# Side-chain requirements for a minibinder against GhoS

The target is the endoribonuclease antitoxin GhoS from Escherichia coli O157:H7.

Target sequence: MEGKNKFNTYVVSFDYPSSYSSVFLRLRSLMYDMNFSSIVADEYGIPRQLNENSFAITTSLAASEIEDLIRLKCLDLPDIDFDLNIMTVDDYFRQFYK

Starting binder sequence: SAEALRQLIINKIRDLIARIRKETDPKVKANLRIALNIYLDFLKERGGDKSSPENREAIREAEEVLAQ

Computed backbone of the complex, before any changes:
């Protein structure tokens, strides 16, 4: 049945200031444990490597549910104070075509 | 508070269990099971599974669903 797509692809971007290399390694590991990827297909279907602060996931969960899971997993990162930006992959690439 | 967070986690687990049980699309069900496992692991690690009958029942039911 193709009338409804229950899955969306989201790009999650962390805003985390300055030098923090060991925190990023732990963060990347946590995101991979939740089935996030460092690669996402662009609007032309070409795989793009995301920067180290960004991760993609294709999921049936709502964006708010994704944020809840991320923040739960990150509770044990004591030196991390971050903002999250979550947008669909279409919106993510659209921001570059003003 | 720790008690408020624990109650939130239990409520999320119950919601995910209900959604998994009624879901017929195996891809959506698999996606829901991933989320359930994350909340379950947190409750077992932080929730003190022997301190509350409510905790123990949520864990038991989640593990039953995940074993299917």
């Amino acid at each position: 049945m193709e009338g409804k797509n229950k899955f969306n692809t989201y790009v999650v971007s962390f805003d985390y200031p300055s030098s923090y290399s060991s925190v990023f390694l732990r963060l990347r590991s946590l995101m991979y444990d939740m089935n996030f990827s460092s690669i996402v297909a662009d609007e032309y279907g070409i795989p793009r490597q995301l920067n180290e602060n960004s991760f993609a996931i294709t999921t049936s969960l709502a964006a708010s549910e994704i944020e809840d899971l991320i923040r739960l997993k990150c509770l044990d990162l004591p030196d991390i104070d971050f903002d999250l930006n979550i947008m669909t992959v279409d919106d993510y690439f659209r921001q570059f075509y003003k | 508070s720790a008690e408020a967070l624990r109650q939130l986690i239990i409520n999320k687990i119950r919601d995910l269990i209900a959604r998994i049980r009624k879901e017929t699309d195996p891809k959506v069900k698999a996606n829901l099971r991933i989320a359930l496992n994350i909340y379950l692991d947190f409750l077992k690690e932080r929730g003190g599974d022997k301190s509350s009958p409510e905790n123990r029942e949520a864990i038991r039911e989640a593990e039953e669903v995940l074993a299917q």

All structures and binding outcomes described here come from computational prediction, not from measurement.

## The second helix and its neighbouring loop

Trial 1 makes the mutation Ile38→Trp in the binder's second helix, where isoleucine rests against target Met34, Leu69 and Lys73. Its predicted effect is to leave binding about as it is, so the starting sequence remains the working design. Tryptophan keeps target Met34 and Leu69, while binder Phe42 shifts from target Leu75 to Lys73. The extra bulk seems only to redistribute the packing.

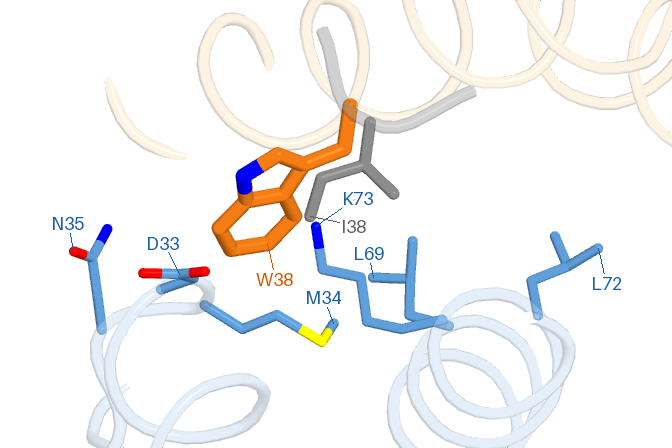
Ile38→Trp, with the old side chain in gray, the new in orange, and target residues including Met34, Leu69 and Lys73 in blue. Here and below, any dashes link polar atoms that lie close in one sampled model; only those that persist from model to model count as bonds in the text.

Trial 2 combines Glu23→Arg, Leu32→Ile and Phe42→Leu. The loop glutamate forms a salt bridge with target Lys6, the leucine grazes target Leu61, and the phenylalanine lies against target Leu72 and Leu75. Bearing these mutations, the binder is predicted to bind far less strongly. No reliable pose emerges, so repulsion from Lys6 and the loss of aromatic packing remain conjectures.

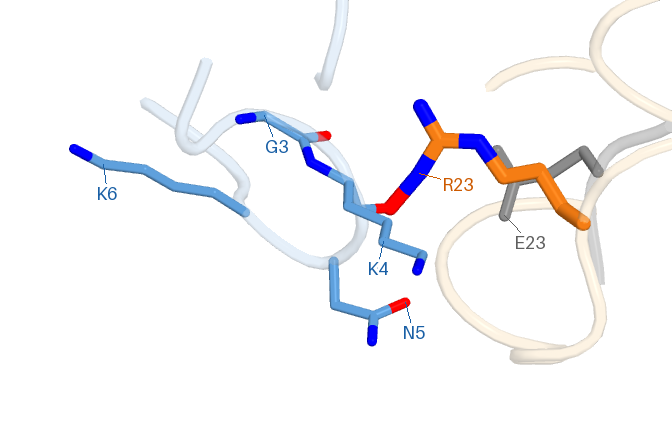
Glu23→Arg beside target Lys4, Asn5 and Lys6.

Trial 3 introduces Ala35→Val at a second-helix position touching target Leu69. This mutation is expected to leave the complex about as stable, and it is not retained. Valine meets target Leu61 instead, and gains and losses elsewhere appear to cancel.

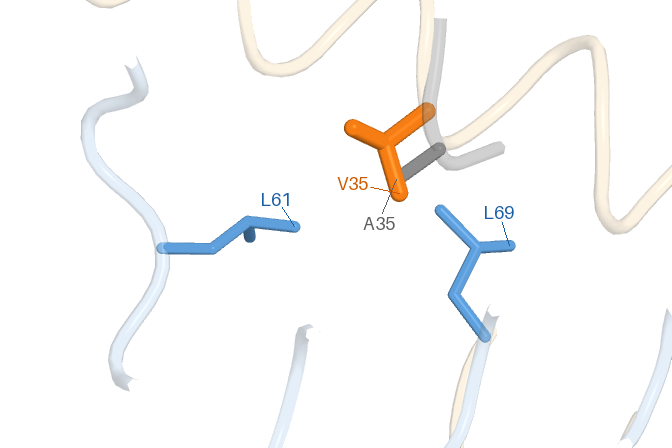
Ala35→Val with target Leu61 and Leu69.

Trial 4 joins Asn31→Arg, Leu32→Val and Ala35→Met. The asparagine lies against target Phe7 and Thr59 and hydrogen-bonds to Thr59 and Ser60, while the other two residues sit by target Leu61 and Leu69. On the computed evidence, the combination is a large loss for binding. The binder cannot be placed with confidence, perhaps because two long side chains crowd a closely fitting surface.

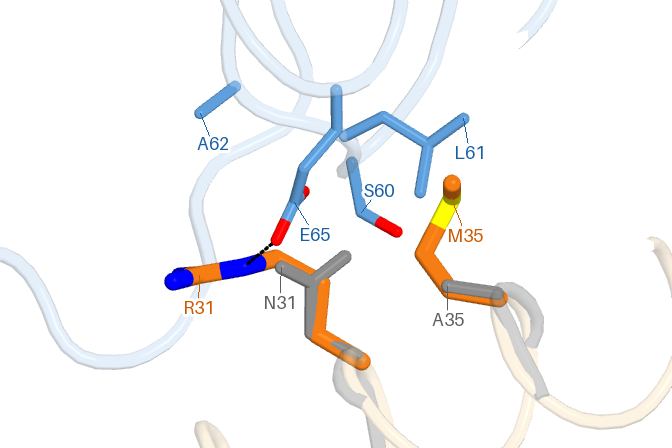
Asn31→Arg and Ala35→Met near target Ser60, Leu61 and Glu65, with the old binder laid onto the new pose.

## The aromatic positions and their surroundings

Trial 5 makes Asp25→Trp, Tyr39→Val and Phe42→Met. The loop aspartate only brushes target Lys6, whereas the two rings together cover target Leu69, Leu72 and Leu75. What these mutations do to predicted binding is weaken it. In a shifted pose, tryptophan meets target Asn5, valine scarcely reaches target Leu69, and methionine turns to target Met34 and Lys73. Uncovering the leucine patch is a plausible cause, although no mutation is isolated.

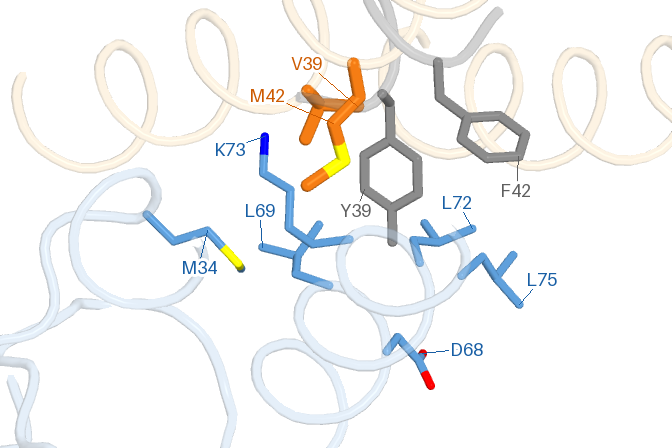
Phe42→Met and Tyr39→Val with target Met34, Leu69, Leu72, Lys73 and Leu75.

Trial 6 pairs Phe42→Met, at that same patch, with Arg19→Tyr and Lys27→Ile. The first-helix arginine forms a salt bridge with target Glu65, and the second-helix lysine lies along target Phe7. With these substitutions, the binder is expected to hold the target far more weakly. The pose is too uncertain to read, though removing both a charge pair and a ring may contribute.

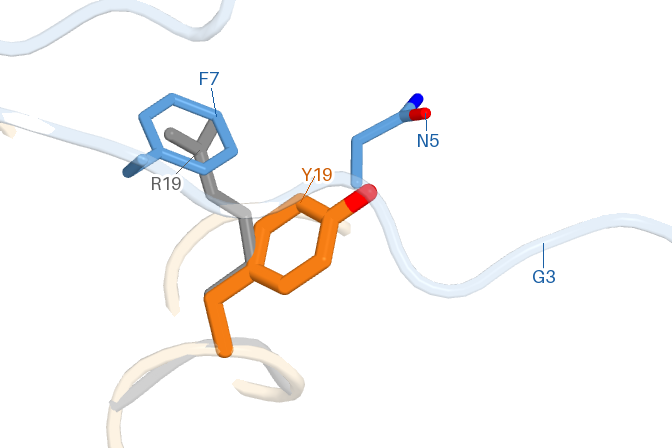
Arg19→Tyr with target Gly3, Asn5 and Phe7, the old binder superimposed on the new pose.

## The site around target Phe7, Thr59 and Leu61

Trial 7 combines Asn31→Ile, Ile34→Phe and Tyr39→Phe. The original residues respectively hydrogen-bond to target Thr59 and Ser60, skim target Asn35, and cover target Leu69 and Leu72. The set is expected to leave the strength of the complex essentially unchanged, and it is not carried forward. Binder Ile31 fits against target Phe7, Thr59 and Leu61, binder Phe34 reaches target Met34, and binder Phe39 keeps both leucines. Nonpolar packing can apparently substitute for the asparagine's hydrogen bonds.

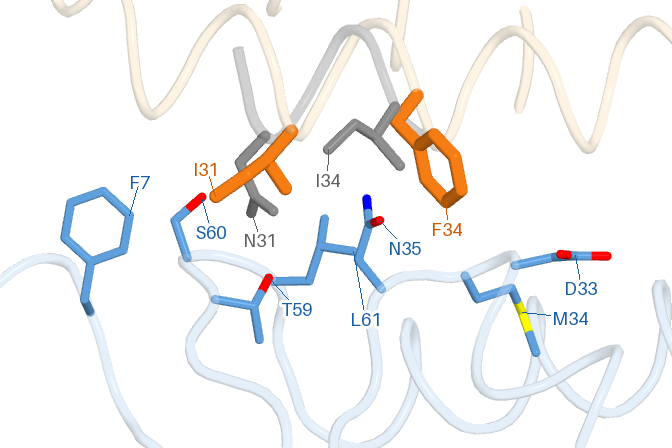
Asn31→Ile and Ile34→Phe with target Phe7, Met34, Thr59 and Leu61.

Trial 8 tests Asn31→Gln alone, lengthening the amide that bonds to target Thr59 and Ser60. As modelled, the mutation is a loss for binding. Glutamine bonds to target Thr59 and the backbone of Thr58 and Ser60, but the salt bridge from binder Lys12 to target Asp68 disappears. The longer side chain may satisfy its partners at the expense of the fit elsewhere.

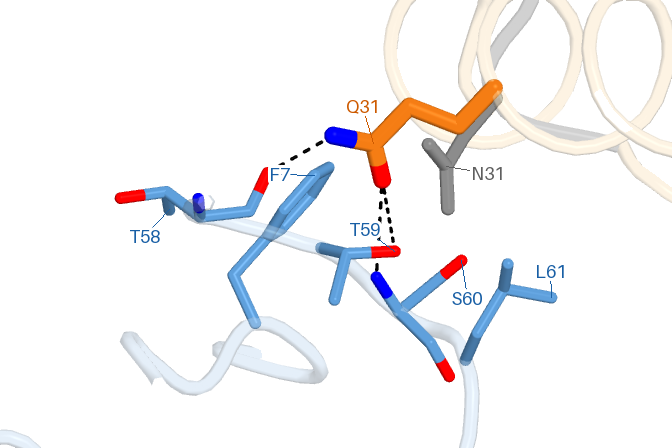
Asn31→Gln with target Phe7, Thr58, Thr59 and Ser60.

Trial 9 repeats Asn31→Gln alongside Asp25→Tyr and Lys27→Leu, whose original residues lie by target Lys6 and Phe7. The predicted effect is to weaken binding. Tyrosine settles against Lys6 and leucine against Phe7, while glutamine makes the same hydrogen bonds as in trial 8. Binder Lys12 again leaves target Asp68, now for Glu65, suggesting that the added hydrophobic residues do not offset the glutamine.

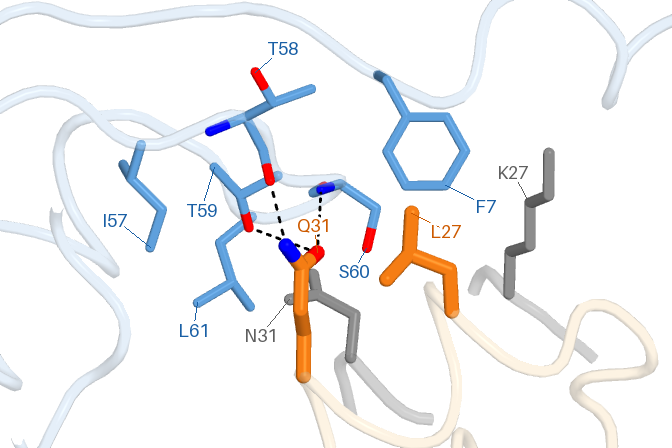
Asn31→Gln and Lys27→Leu with target Phe7, Thr58, Thr59 and Ser60.

Trial 10 makes Lys27→Arg, Asn31→Ile and Phe42→Tyr, replacing residues that meet target Phe7, the Thr59 and Ser60 pair, and the Leu72 and Leu75 pair. Bearing these mutations, the binder is predicted to bind more strongly, and it becomes the working design. Arginine and tyrosine keep their predecessors' partners, isoleucine contacts target Phe7, Thr59 and Leu61, and binder Asp25 gains a salt bridge to target Lys6. Burying the isoleucine plausibly helps, but it brings no net gain in trial 7, so the credit belongs to the combination.

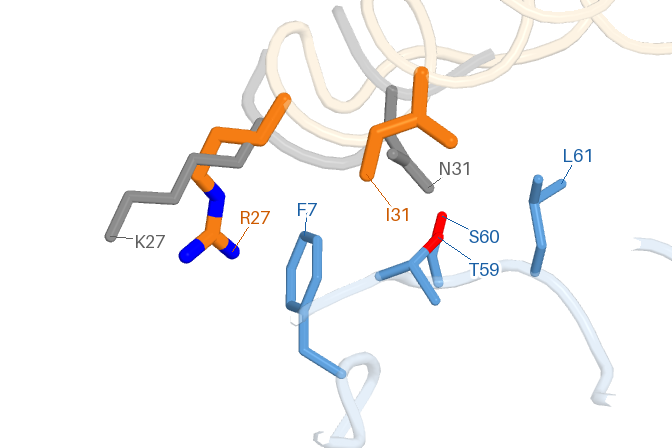
Asn31→Ile and Lys27→Arg with target Phe7, Thr59, Ser60 and Leu61.

Trial 11 applies Arg27→Lys and Ile31→Asn, both beside target Phe7, with Arg60→Asp at a third-helix position lacking any stable target contact. These mutations are expected to weaken the complex. Lysine still touches Phe7, and asparagine recovers its hydrogen bonds without the isoleucine's packing. Binder Asp60 stays off the interface, and the salt bridges to target Asp68 and Lys6 are lost. This suggests that binder Arg27, Ile31 or both matter, though the distant charge reversal could also contribute.

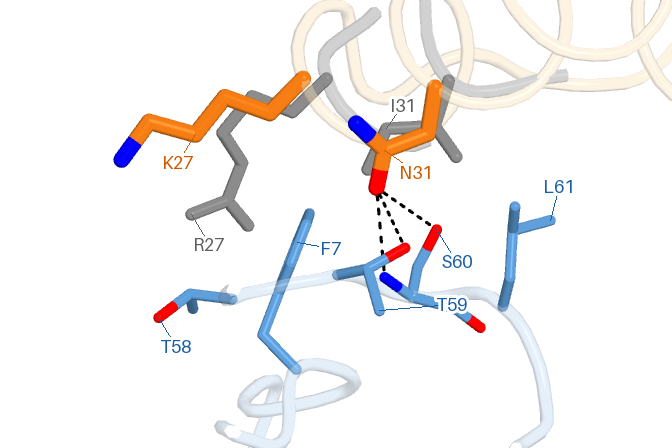
Ile31→Asn and Arg27→Lys with target Phe7, Thr59, Ser60 and Leu61.

Trial 12 combines Ile31→Thr, Tyr42→Val and Arg46→Thr. The first two residues occupy the target's Phe7 site and leucine patch, and the arginine pairs with target Asp76. Judged by the prediction, the set is a loss for binding. Binder Thr31 retains only target Leu61, Val42 only target Leu72, and Thr46 has no lasting partner. The smaller side chains probably cover too little surface and cannot replace the charge pair.

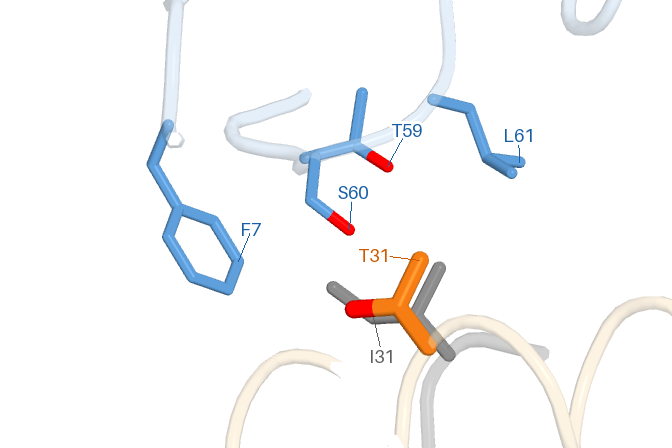
Ile31→Thr with target Phe7, Thr59, Ser60 and Leu61.

## The first helix and the rim of the interface

Trial 13 makes Ile9→Val in the first helix, where isoleucine touches target Leu72. What this does to predicted binding is strengthen it slightly, and the mutation enters the working design. Valine hardly reaches Leu72, so the contacts do not explain the gain.

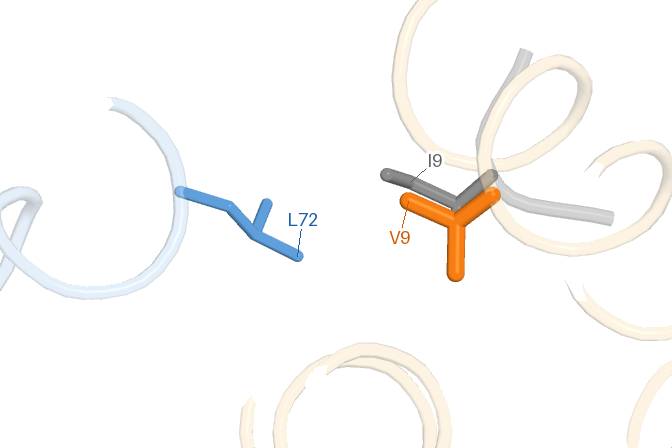
Ile9→Val beside target Leu72.

Trial 14 introduces Val28→Thr early in the second helix, where valine rests on target Phe7 and Ser60. Carrying this mutation, the binder is predicted to bind less strongly. Threonine hydrogen-bonds to target Asn5 and Ser60 but leaves Phe7. New polar contacts form elsewhere, while the salt bridges to target Asp68 and Lys6 break. Because valine and threonine are similar in shape, the hydroxyl probably drives this rearrangement.

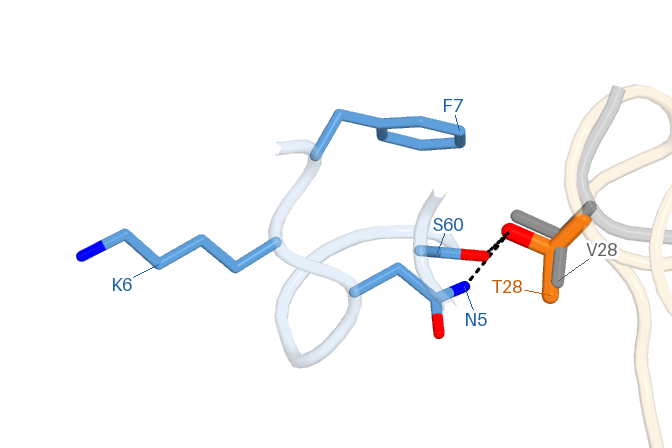
Val28→Thr with target Asn5, Lys6, Phe7 and Ser60.

Trial 15 combines Leu8→Phe, Ile34→Met and Glu61→Gln, one in each helix. The isoleucine lightly touches target Asn35, and the others have no persistent target contact. The set is expected to strengthen the complex slightly, and all three mutations are kept. Binder Phe8 now lies against target Asp68, while binder Met34 still only skims Asn35 and binder Gln61 has no steady partner. The ring's added contact is a possible cause, but it is not tested alone.

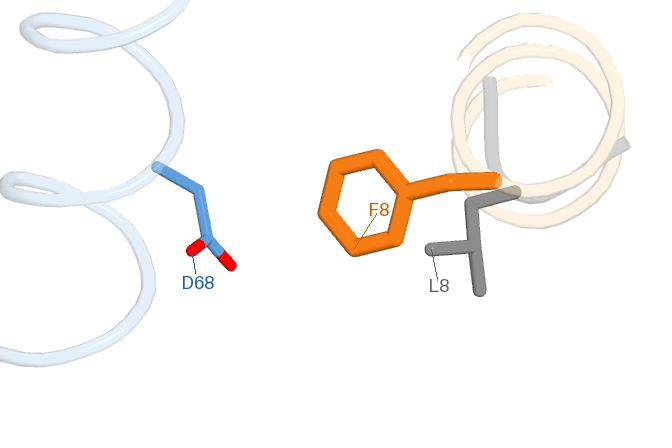
Leu8→Phe beside target Asp68.

## The interface as a whole

The best design carries Leu8→Phe, Ile9→Val, Lys27→Arg, Asn31→Ile, Ile34→Met, Phe42→Tyr and Glu61→Gln. Its interface is modelled with confidence, and its predicted binding is far better than that of the starting sequence.

Final binder sequence: SAEALRQFVINKIRDLIARIRKETDPRVKAILRMALNIYLDYLKERGGDKSSPENREAIRQAEEVLAQ

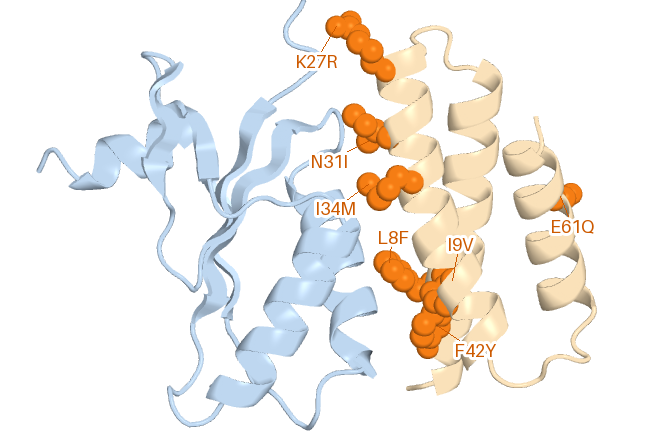
The whole final complex, with the target in pale blue, the binder in pale orange, and side chains that differ from the start as orange spheres.

The predictions favor a largely nonpolar face on the binder's second helix. At one end, Arg27, Val28 and Ile31 gather around target Phe7, with the branched isoleucine extending to target Thr59 and Leu61. In the middle, binder Ala35 and Ile38 suffice against target Leu69, and the larger residues tried there add nothing. At the other end, aromatic rings at binder positions 39 and 42 cover target Leu69, Leu72 and Leu75. Complementary charges border this face, with binder Lys12, Arg19, Arg46 and Asp25 pairing with target Asp68, Glu65, Asp76 and Lys6, respectively.

The clearest things to avoid are glutamine at binder position 31 and threonine at 28, each of which lowers predicted binding on its own despite forming hydrogen bonds. The predictions also disfavor combinations that remove the ring at 42, place arginine or threonine at 31, or give up the arginine at 19 or 46, although the individual costs of those changes remain unresolved.